The target is a eukaryotic Armadillo/beta-catenin repeat family protein.

Target sequence: MGDNLMQQSVSLLQVKDPLFKRMGASRLARFAIDDERRMKIVEIGGAQHLLNMLESARDDRTRKEALKALFAISKSGQDSNLSAN

Starting nanobody, numbered sequentially along the chain: DVQLVESGGGLVNPGGSLRLSCAASGRTSSILLMGWFRQAPGKEREFVVAISSRGSTADAVSLEGRFTISRDNAKNTVYLQINSLRPEDTAVYYCASSTSDDSAGGFLFGEADYWGQGTLVTVSS

The predicted pose of the binder on its target:
Amino acid sequence: MGDNLMQQSVSLLQVKDPLFKRMGASRLARFAIDDERRMKIVEIGGAQHLLNMLESARDDRTRKEALKALFAISKSGQDSNLSAN
Amino acid sequence: DVQLVESGGGLVNPGGSLRLSCAASGRTSSILLMGWFRQAPGKEREFVVAISSRGSTADAVSLEGRFTISRDNAKNTVYLQINSLRPEDTAVYYCASSTSDDSAGGFLFGEADYWGQGTLVTVSS
Repeated sequence: MGDNLMQQSVSLLQVKDPLFKRMGASRLARFAIDDERRMKIVEIGGAQHLLNMLESARDDRTRKEALKALFAISKSGQDSNLSAN
Repeated sequence: DVQLVESGGGLVNPGGSLRLSCAASGRTSSILLMGWFRQAPGKEREFVVAISSRGSTADAVSLEGRFTISRDNAKNTVYLQINSLRPEDTAVYYCASSTSDDSAGGFLFGEADYWGQGTLVTVSS
């Protein structure tokens, strides 16, 4: 159920329009609630596409959304201390 | 304020096609994103397709490309072309729009600023 939406969010990062990239990044950040989902996002290429989004961004809003999502998916270990698996 | 009015719903045979329209009025110059959602009986409303003010589009992967959005800027109208209709496409179809970057980030969650009243599409045998 959530796998289709996760894959769609990563696909939006590859669309050239920065509005859709921001939509995808925002949704990935919301998916990143535990280590399992963060690892799945990385497995399907989400981290690399977010890095590409950050590097190619031409406006602060897009840069901010990419950074927010990267921060959310890099919380592994830290969120294990705050949330039980 | 933005008003959205859908039209074009109706009864269609499986395998057929249908074109829905969504006319926007009011402060339409503030629209950044328009799109379509649908809600089948007993199900949650789901994202179908969106188009940005720059003309870029994105659609739900699960719909296999059968749903295409287009826009007529002169009429402030977006269209939803639905092809190869199946009984599971039976739903109320809603037009939605976002007028800010903040709301656009939640669009796939159904967090749009403005919504139409919906138009019913019924696919029968």

All structures and binding effects here are computed estimates that would need confirming by experiment.

With p.Asp101Gly introduced into CDR3, the predicted affinity of the nanobody for the target fell. Asp101 had formed a salt bridge with the target's Arg22 and rested against its Arg61, whereas the mutant could not be placed reliably. Glycine removes the charge and loosens the backbone, and either could have hurt. The starting design remained the current lead.

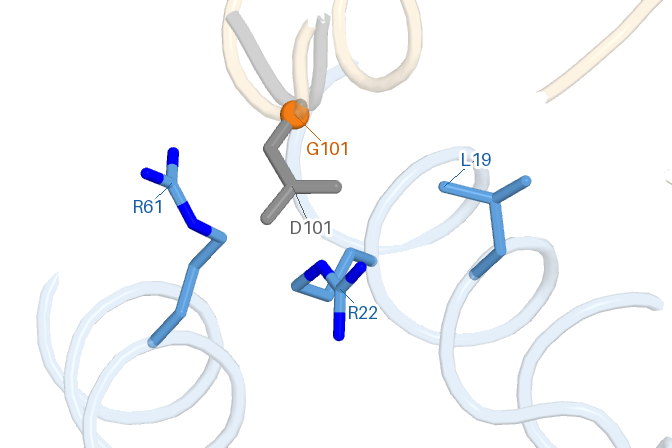
Close-up of p.Asp101Gly with target Leu19, Arg22 and Arg61, showing the old side chain in gray, the new in orange and target residues in blue. In every panel, a dashed line is a polar contact in that particular model; some don't hold up in repeat predictions, and the text doesn't count them.

The mutation p.Ser52Ile, in CDR2, was predicted to hold the target more weakly. Ser52 had hydrogen-bonded to the target's Asp17 while lying against its Phe20. Isoleucine is bulkier and has no hydroxyl to offer the carboxylate; no dependable pose emerged, and the mutation was dropped.

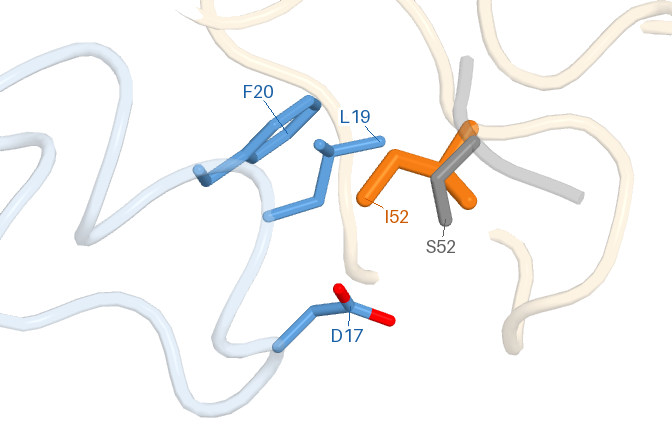
The p.Ser52Ile site beside target Asp17, Leu19 and Phe20.

Modelled binding with p.Ser52Tyr worsened sharply. Tyrosine does have a hydroxyl, but at the far end of a large ring, probably ill placed to take over serine's bond to target Asp17. The mutant's position on the target was again uncertain, and it was discarded.

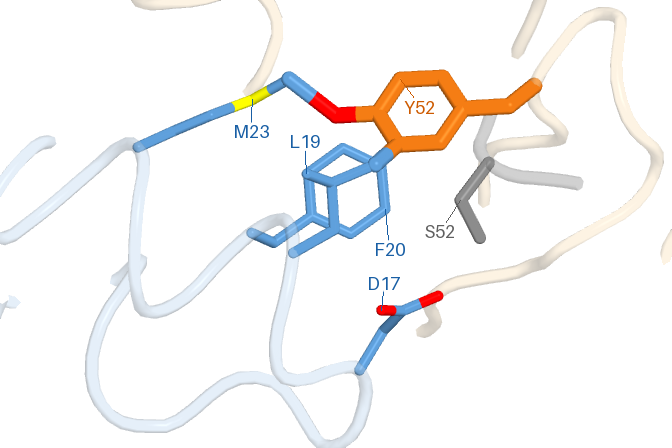
The p.Ser52Tyr site with target Asp17, Leu19, Phe20 and Met23.

Given p.Ser52Lys, predicted binding dropped. Lysine could in principle pair with the target's Asp17, yet no convincing complex formed. A complementary charge apparently did not make up for putting a long chain where serine had fitted, so serine stayed.

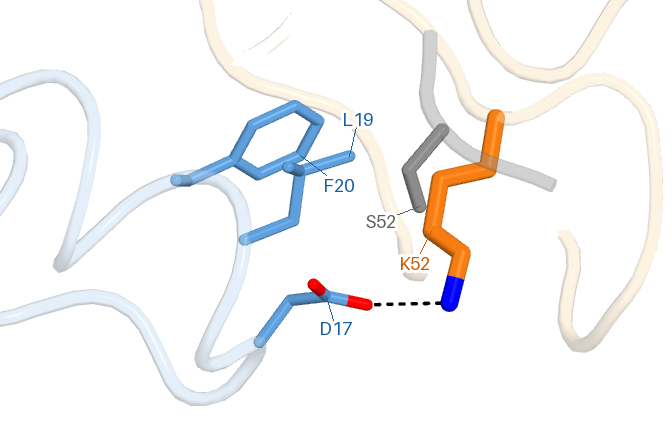
Target Asp17, Leu19 and Phe20 around p.Ser52Lys.

With p.Ala58Ile in CDR2, computed affinity held about steady. Alanine had touched only the target's Phe20, while isoleucine also reached its Gln8 and Leu12. The binder's Arg54 picked up target Pro18, but its Phe107 came off target Met23. The gains and the loss may have cancelled, and the current lead was unchanged.

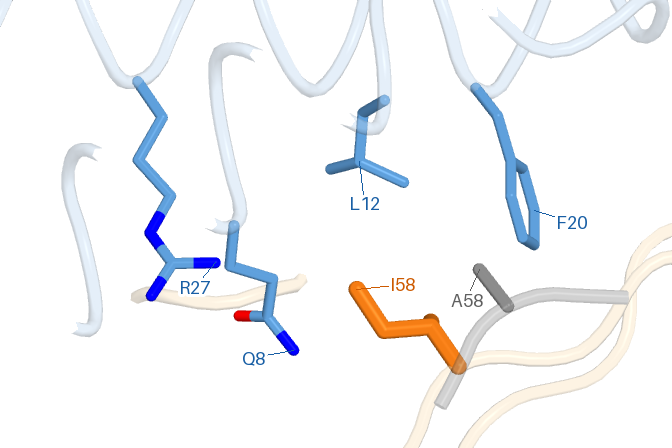
Close-up of p.Ala58Ile with target Gln8, Leu12, Phe20 and Arg27.

Once p.Ser56Ile was made in CDR2, the target was predicted to be held more tightly. Serine had hydrogen-bonded to target Asp17 and touched both it and Phe20; isoleucine simply lay against Asp17. The binder's Leu33 also lost target Met23, and its Phe109 lost target Arg30. These contacts do not explain the gain, although they suggest that this serine's hydrogen bond was dispensable. The mutant became the current lead.

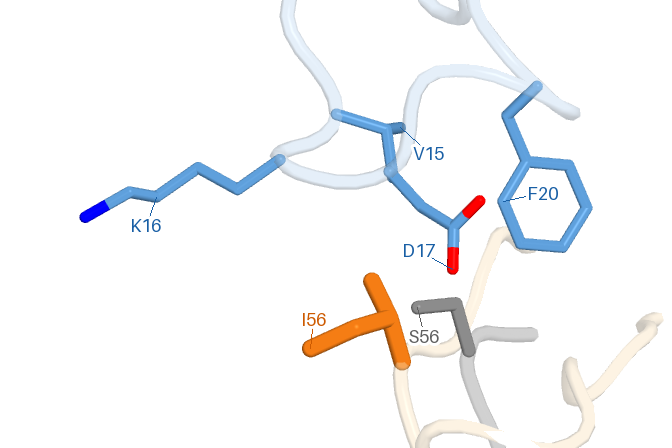
The p.Ser56Ile site beside target Val15, Lys16, Asp17 and Phe20.

Predicted binding with p.Gly105Leu, in CDR3, worsened. Glycine had only grazed the target's Met23, whereas leucine lay against its Arg22, Ser26 and Glu65. Binder residues Leu33, Leu108 and Phe109 gained contact with target Met23, Arg27 and Arg30, respectively. However, target Gln8 lost both its backbone hydrogen bond with the binder's Val61 and its contact with Leu108. That may have outweighed the new packing, and the mutation was set aside.

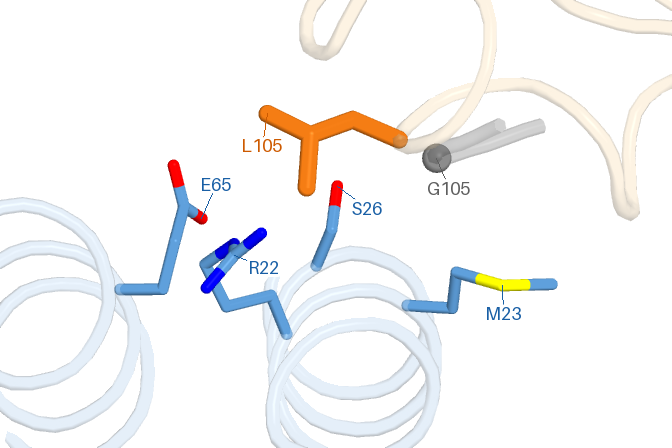
Close-up of p.Gly105Leu with target Arg22, Met23, Ser26 and Glu65.

Given p.Ala104Val in CDR3, modelled binding dropped. Valine kept alanine's contact with the target's Leu19 and added its Met23, so the contacts give no obvious reason. A β-branched residue may have suited the loop's conformation less well. Alanine was retained.

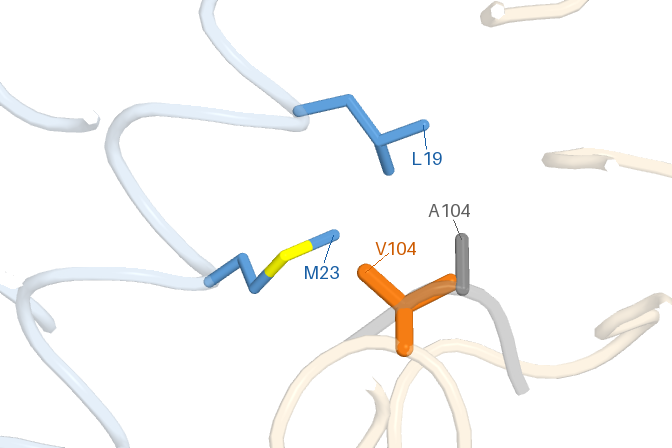
Target Leu19 and Met23 beside p.Ala104Val.

With p.Phe109Glu introduced into CDR3, predicted affinity rose. Phenylalanine had leaned on the target's Arg27. Glutamate kept that contact and formed salt bridges with both Arg27 and Arg30, while the binder's Leu33 regained target Met23. These arginines lie a helical turn apart, making a positive patch that a carboxylate probably suits better than an aromatic ring. The current lead now carried p.Ser56Ile and p.Phe109Glu.

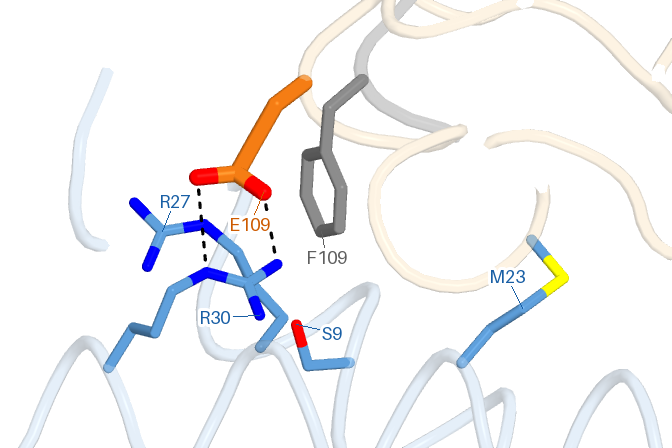
The p.Phe109Glu site with target Ser9, Met23, Arg27 and Arg30.

A nanobody carrying p.Ser52Pro was expected to hold the target far more weakly. Proline cannot replace serine's hydrogen bond to target Asp17, and its ring constrains the backbone, which may have distorted CDR2. The model found no trustworthy placement, and the mutation went no further.

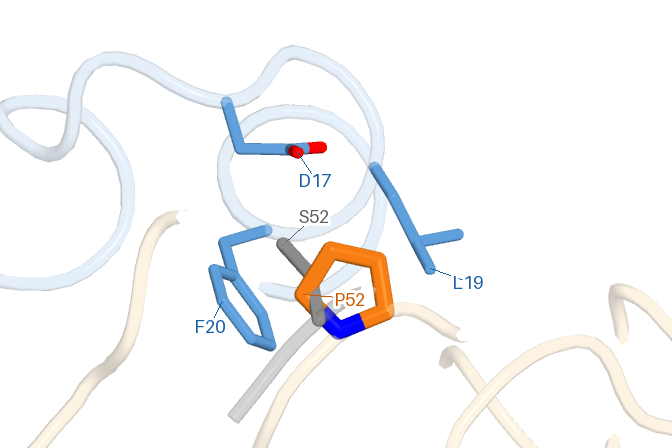
Close-up of p.Ser52Pro with target Asp17, Leu19 and Phe20.

Computed binding with p.Arg54His, in CDR2, worsened. Arginine had only brushed the target's Asp17 and Pro18, while histidine made a hydrogen bond to Asp17. The new bond did not pay off, perhaps because a largely neutral histidine gave up the longer-range attraction between arginine and the aspartate. Arg54 was kept.

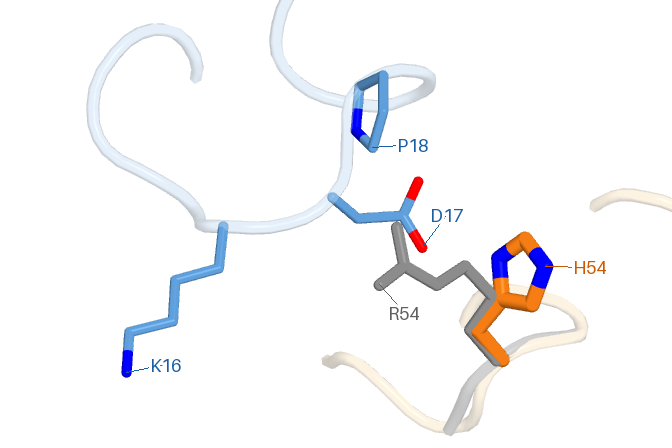
Target Lys16, Asp17 and Pro18 around p.Arg54His.

Given p.Ser52Asn, predicted binding dropped. Asparagine reproduced serine's hydrogen bond to target Asp17 and its contact with Phe20, so no lost interaction accounts for this. The site probably selects for size and geometry as well as polarity. The current lead stood.

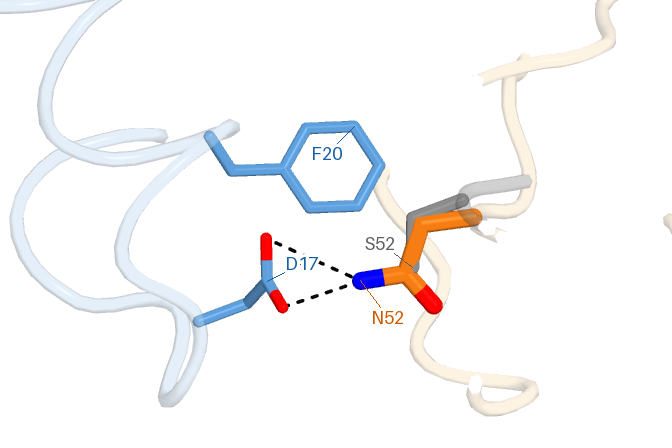
The p.Ser52Asn site beside target Asp17 and Phe20.

With p.Asp102Glu in CDR3, modelled affinity stayed about level. Neither the aspartate nor the glutamate made a persistent contact with the target, and the charge was conserved, so the extra methylene had little to alter. The mutation was not carried forward.

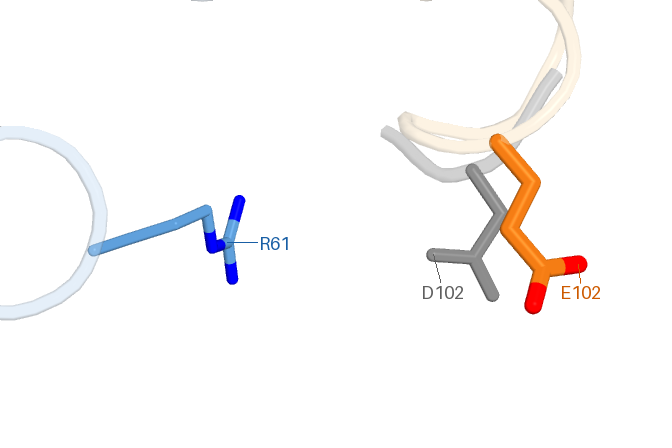
Close-up of p.Asp102Glu with target Arg61.

The CDR3 mutation p.Phe107Arg was predicted to leave the target much more weakly held. Phe107 had rested on the target's Met23, a favorable pairing of aromatic ring and thioether, and the mutant had no well-defined pose. Arginine removed that ring and brought positive charge toward the target's Arg22, Arg27 and Arg30, so lost packing and repulsion may both have contributed. Phenylalanine stayed.

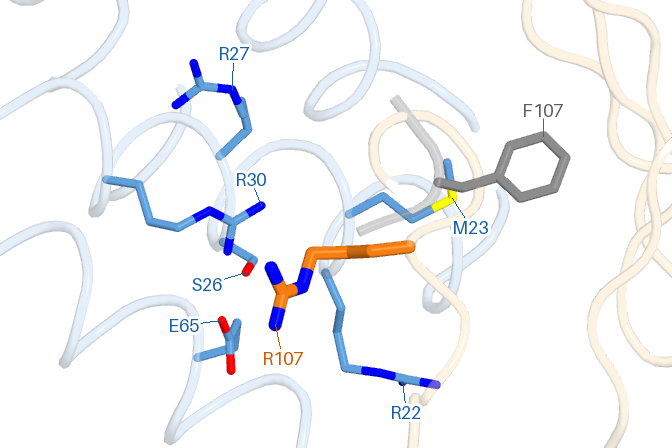
The p.Phe107Arg mutant laid onto the earlier design's pose, with target Arg22, Met23, Ser26, Arg27, Arg30 and Glu65.

Predicted binding with p.Leu108Val, also in CDR3, worsened. Leucine had spanned the target's Leu5, Gln8, Leu12 and Met23, whereas valine kept only Leu12 and picked up Arg27. The binder's Ile56 also lost a contact that it made with target Phe20 in the current lead. Valine was presumably too short to cover this largely hydrophobic patch, and it was rejected.

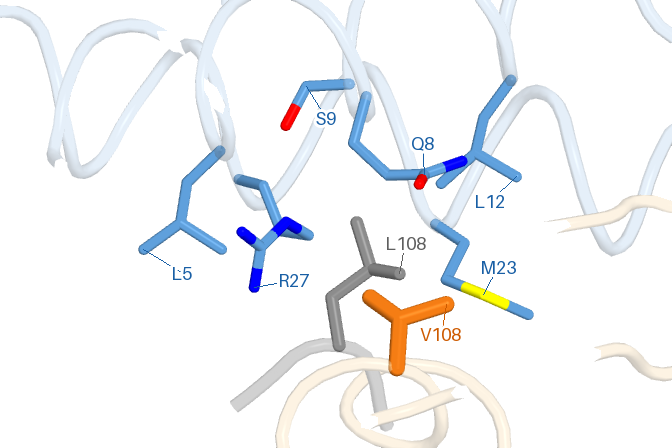
Close-up of p.Leu108Val with target Leu5, Gln8, Ser9, Leu12, Met23 and Arg27.

Given p.Ser52Arg, computed binding dropped. Arginine replaced serine's hydrogen bond to target Asp17 with a salt bridge and touched Leu19 as well as Phe20, but the nanobody shifted on the target. The binder's Ala50 came off Phe20, and its Ile56 left both Asp17 and Phe20. Its Val61 reached target Leu12, while its Asp59 moved onto Phe20 and close to the like charge of Asp17. Making room for the long side chain seemed to cost more than the salt bridge returned, and serine was kept.

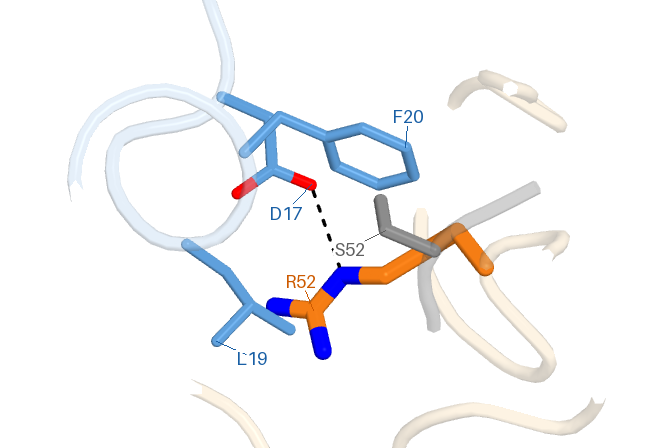
Target Asp17, Leu19 and Phe20 around p.Ser52Arg.

With p.Ile51Glu introduced into CDR2, predicted affinity fell steeply. Both residues made only glancing contact with the target's Phe20, and the binder's Arg54 gained target Pro18, so the interface offers no explanation. This isoleucine usually points into a nanobody's core, where a charge could unsettle the base of CDR2. The mutant was discarded.

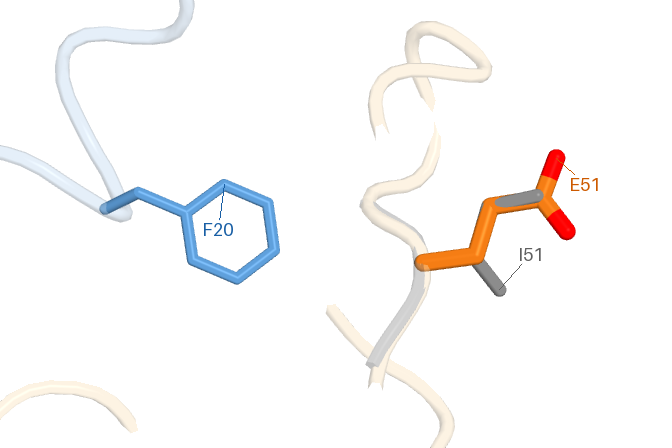
The p.Ile51Glu site with target Phe20.

When p.Gly105Leu was tried again, now alongside Glu109, the target was predicted to be held more tightly. In this background Gly105 made a backbone hydrogen bond to the target's Arg30. Leucine preserved it and added packing against target Arg22 and Ser26, although the binder's Leu108 lost target Met23. This time the contacts with target Gln8 survived. The backgrounds differed only by p.Phe109Glu, so that mutation may have settled CDR3 in a position that could accommodate leucine. This mutant became the current lead.

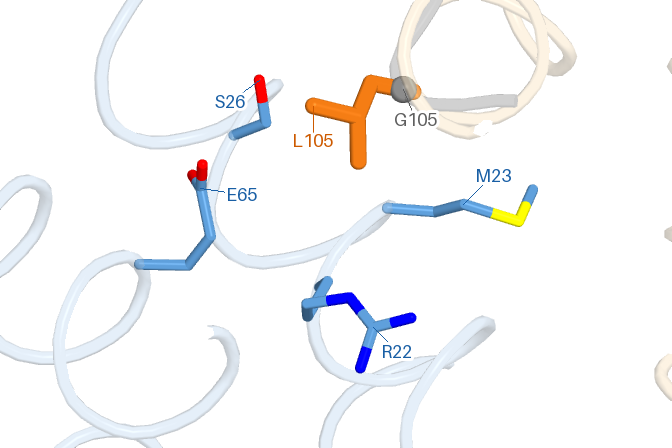
The p.Gly105Leu site with target Arg22, Met23, Ser26 and Glu65.

Modelled binding with p.Leu108Asn worsened. Leucine had covered the target's Leu5, Gln8 and Leu12, and asparagine left them all for Met23. The binder's Leu105 gained target Glu65 but lost its backbone hydrogen bond to Arg30, and its Leu33 came off target Met23. Like valine, the short polar amide apparently could not match leucine's hydrophobic reach, and it was not adopted.

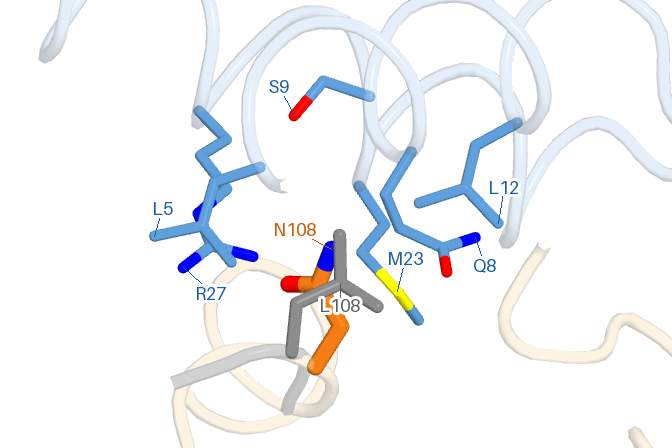
Close-up of p.Leu108Asn with target Leu5, Gln8, Ser9, Leu12, Met23 and Arg27.

The best design overall combined p.Ser56Ile, p.Phe109Glu and p.Gly105Leu. It was predicted to bind far better than the starting nanobody, with a confidently modelled interface.

Final sequence: DVQLVESGGGLVNPGGSLRLSCAASGRTSSILLMGWFRQAPGKEREFVVAISSRGITADAVSLEGRFTISRDNAKNTVYLQINSLRPEDTAVYYCASSTSDDSALGFLEGEADYWGQGTLVTVSS

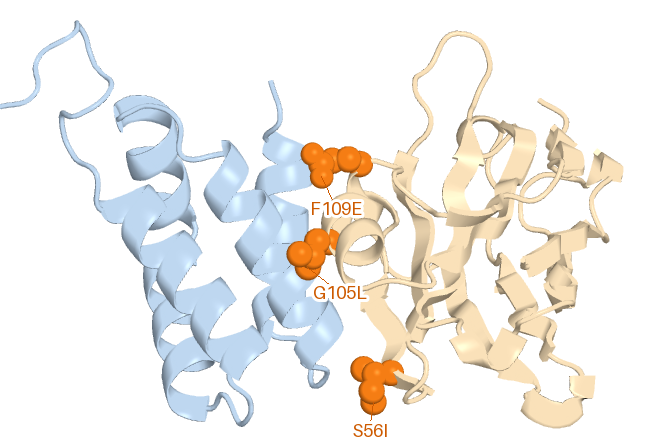
The whole final complex, with the target in pale blue, the binder in pale orange and the side chains that differ from the start as orange spheres.

The predictions favored a binder that covered the target's hydrophobic helical face and met the neighboring arginines with acids. In the final model, binder Leu33, Ala50, Ile56, Ala58, Ala104 and Phe107 shared the surface formed by target Leu19, Phe20 and Met23. Binder Leu108 covered target Leu5, Gln8 and Leu12, with Gln8 also held by binder Phe47 and by backbone hydrogen bonds involving Asp59 and Val61. Among the binder's acids, Asp101 paired with target Arg22 and Arg61, Asp102 now joined it at Arg61, and Glu109 bridged target Arg27 and Arg30.

At the binder positions tested, the models preferred carboxylates at 101 and 109, the aromatic ring at 107, a full-length leucine at 108 and isoleucine at 56. Leucine at 105 helped only once Glu109 was present. Position 52 favored the small hydroxyl of serine facing target Asp17, with every replacement faring worse, while the swaps at 58 and 102 made little difference. The predictions argued against a charge at 51, a positive residue at 107, branching at 104 and trading Arg54 for histidine. They also counselled against judging a mutation by its added contacts alone, since a new hydrogen bond, salt bridge or patch of packing often came with weaker predicted binding.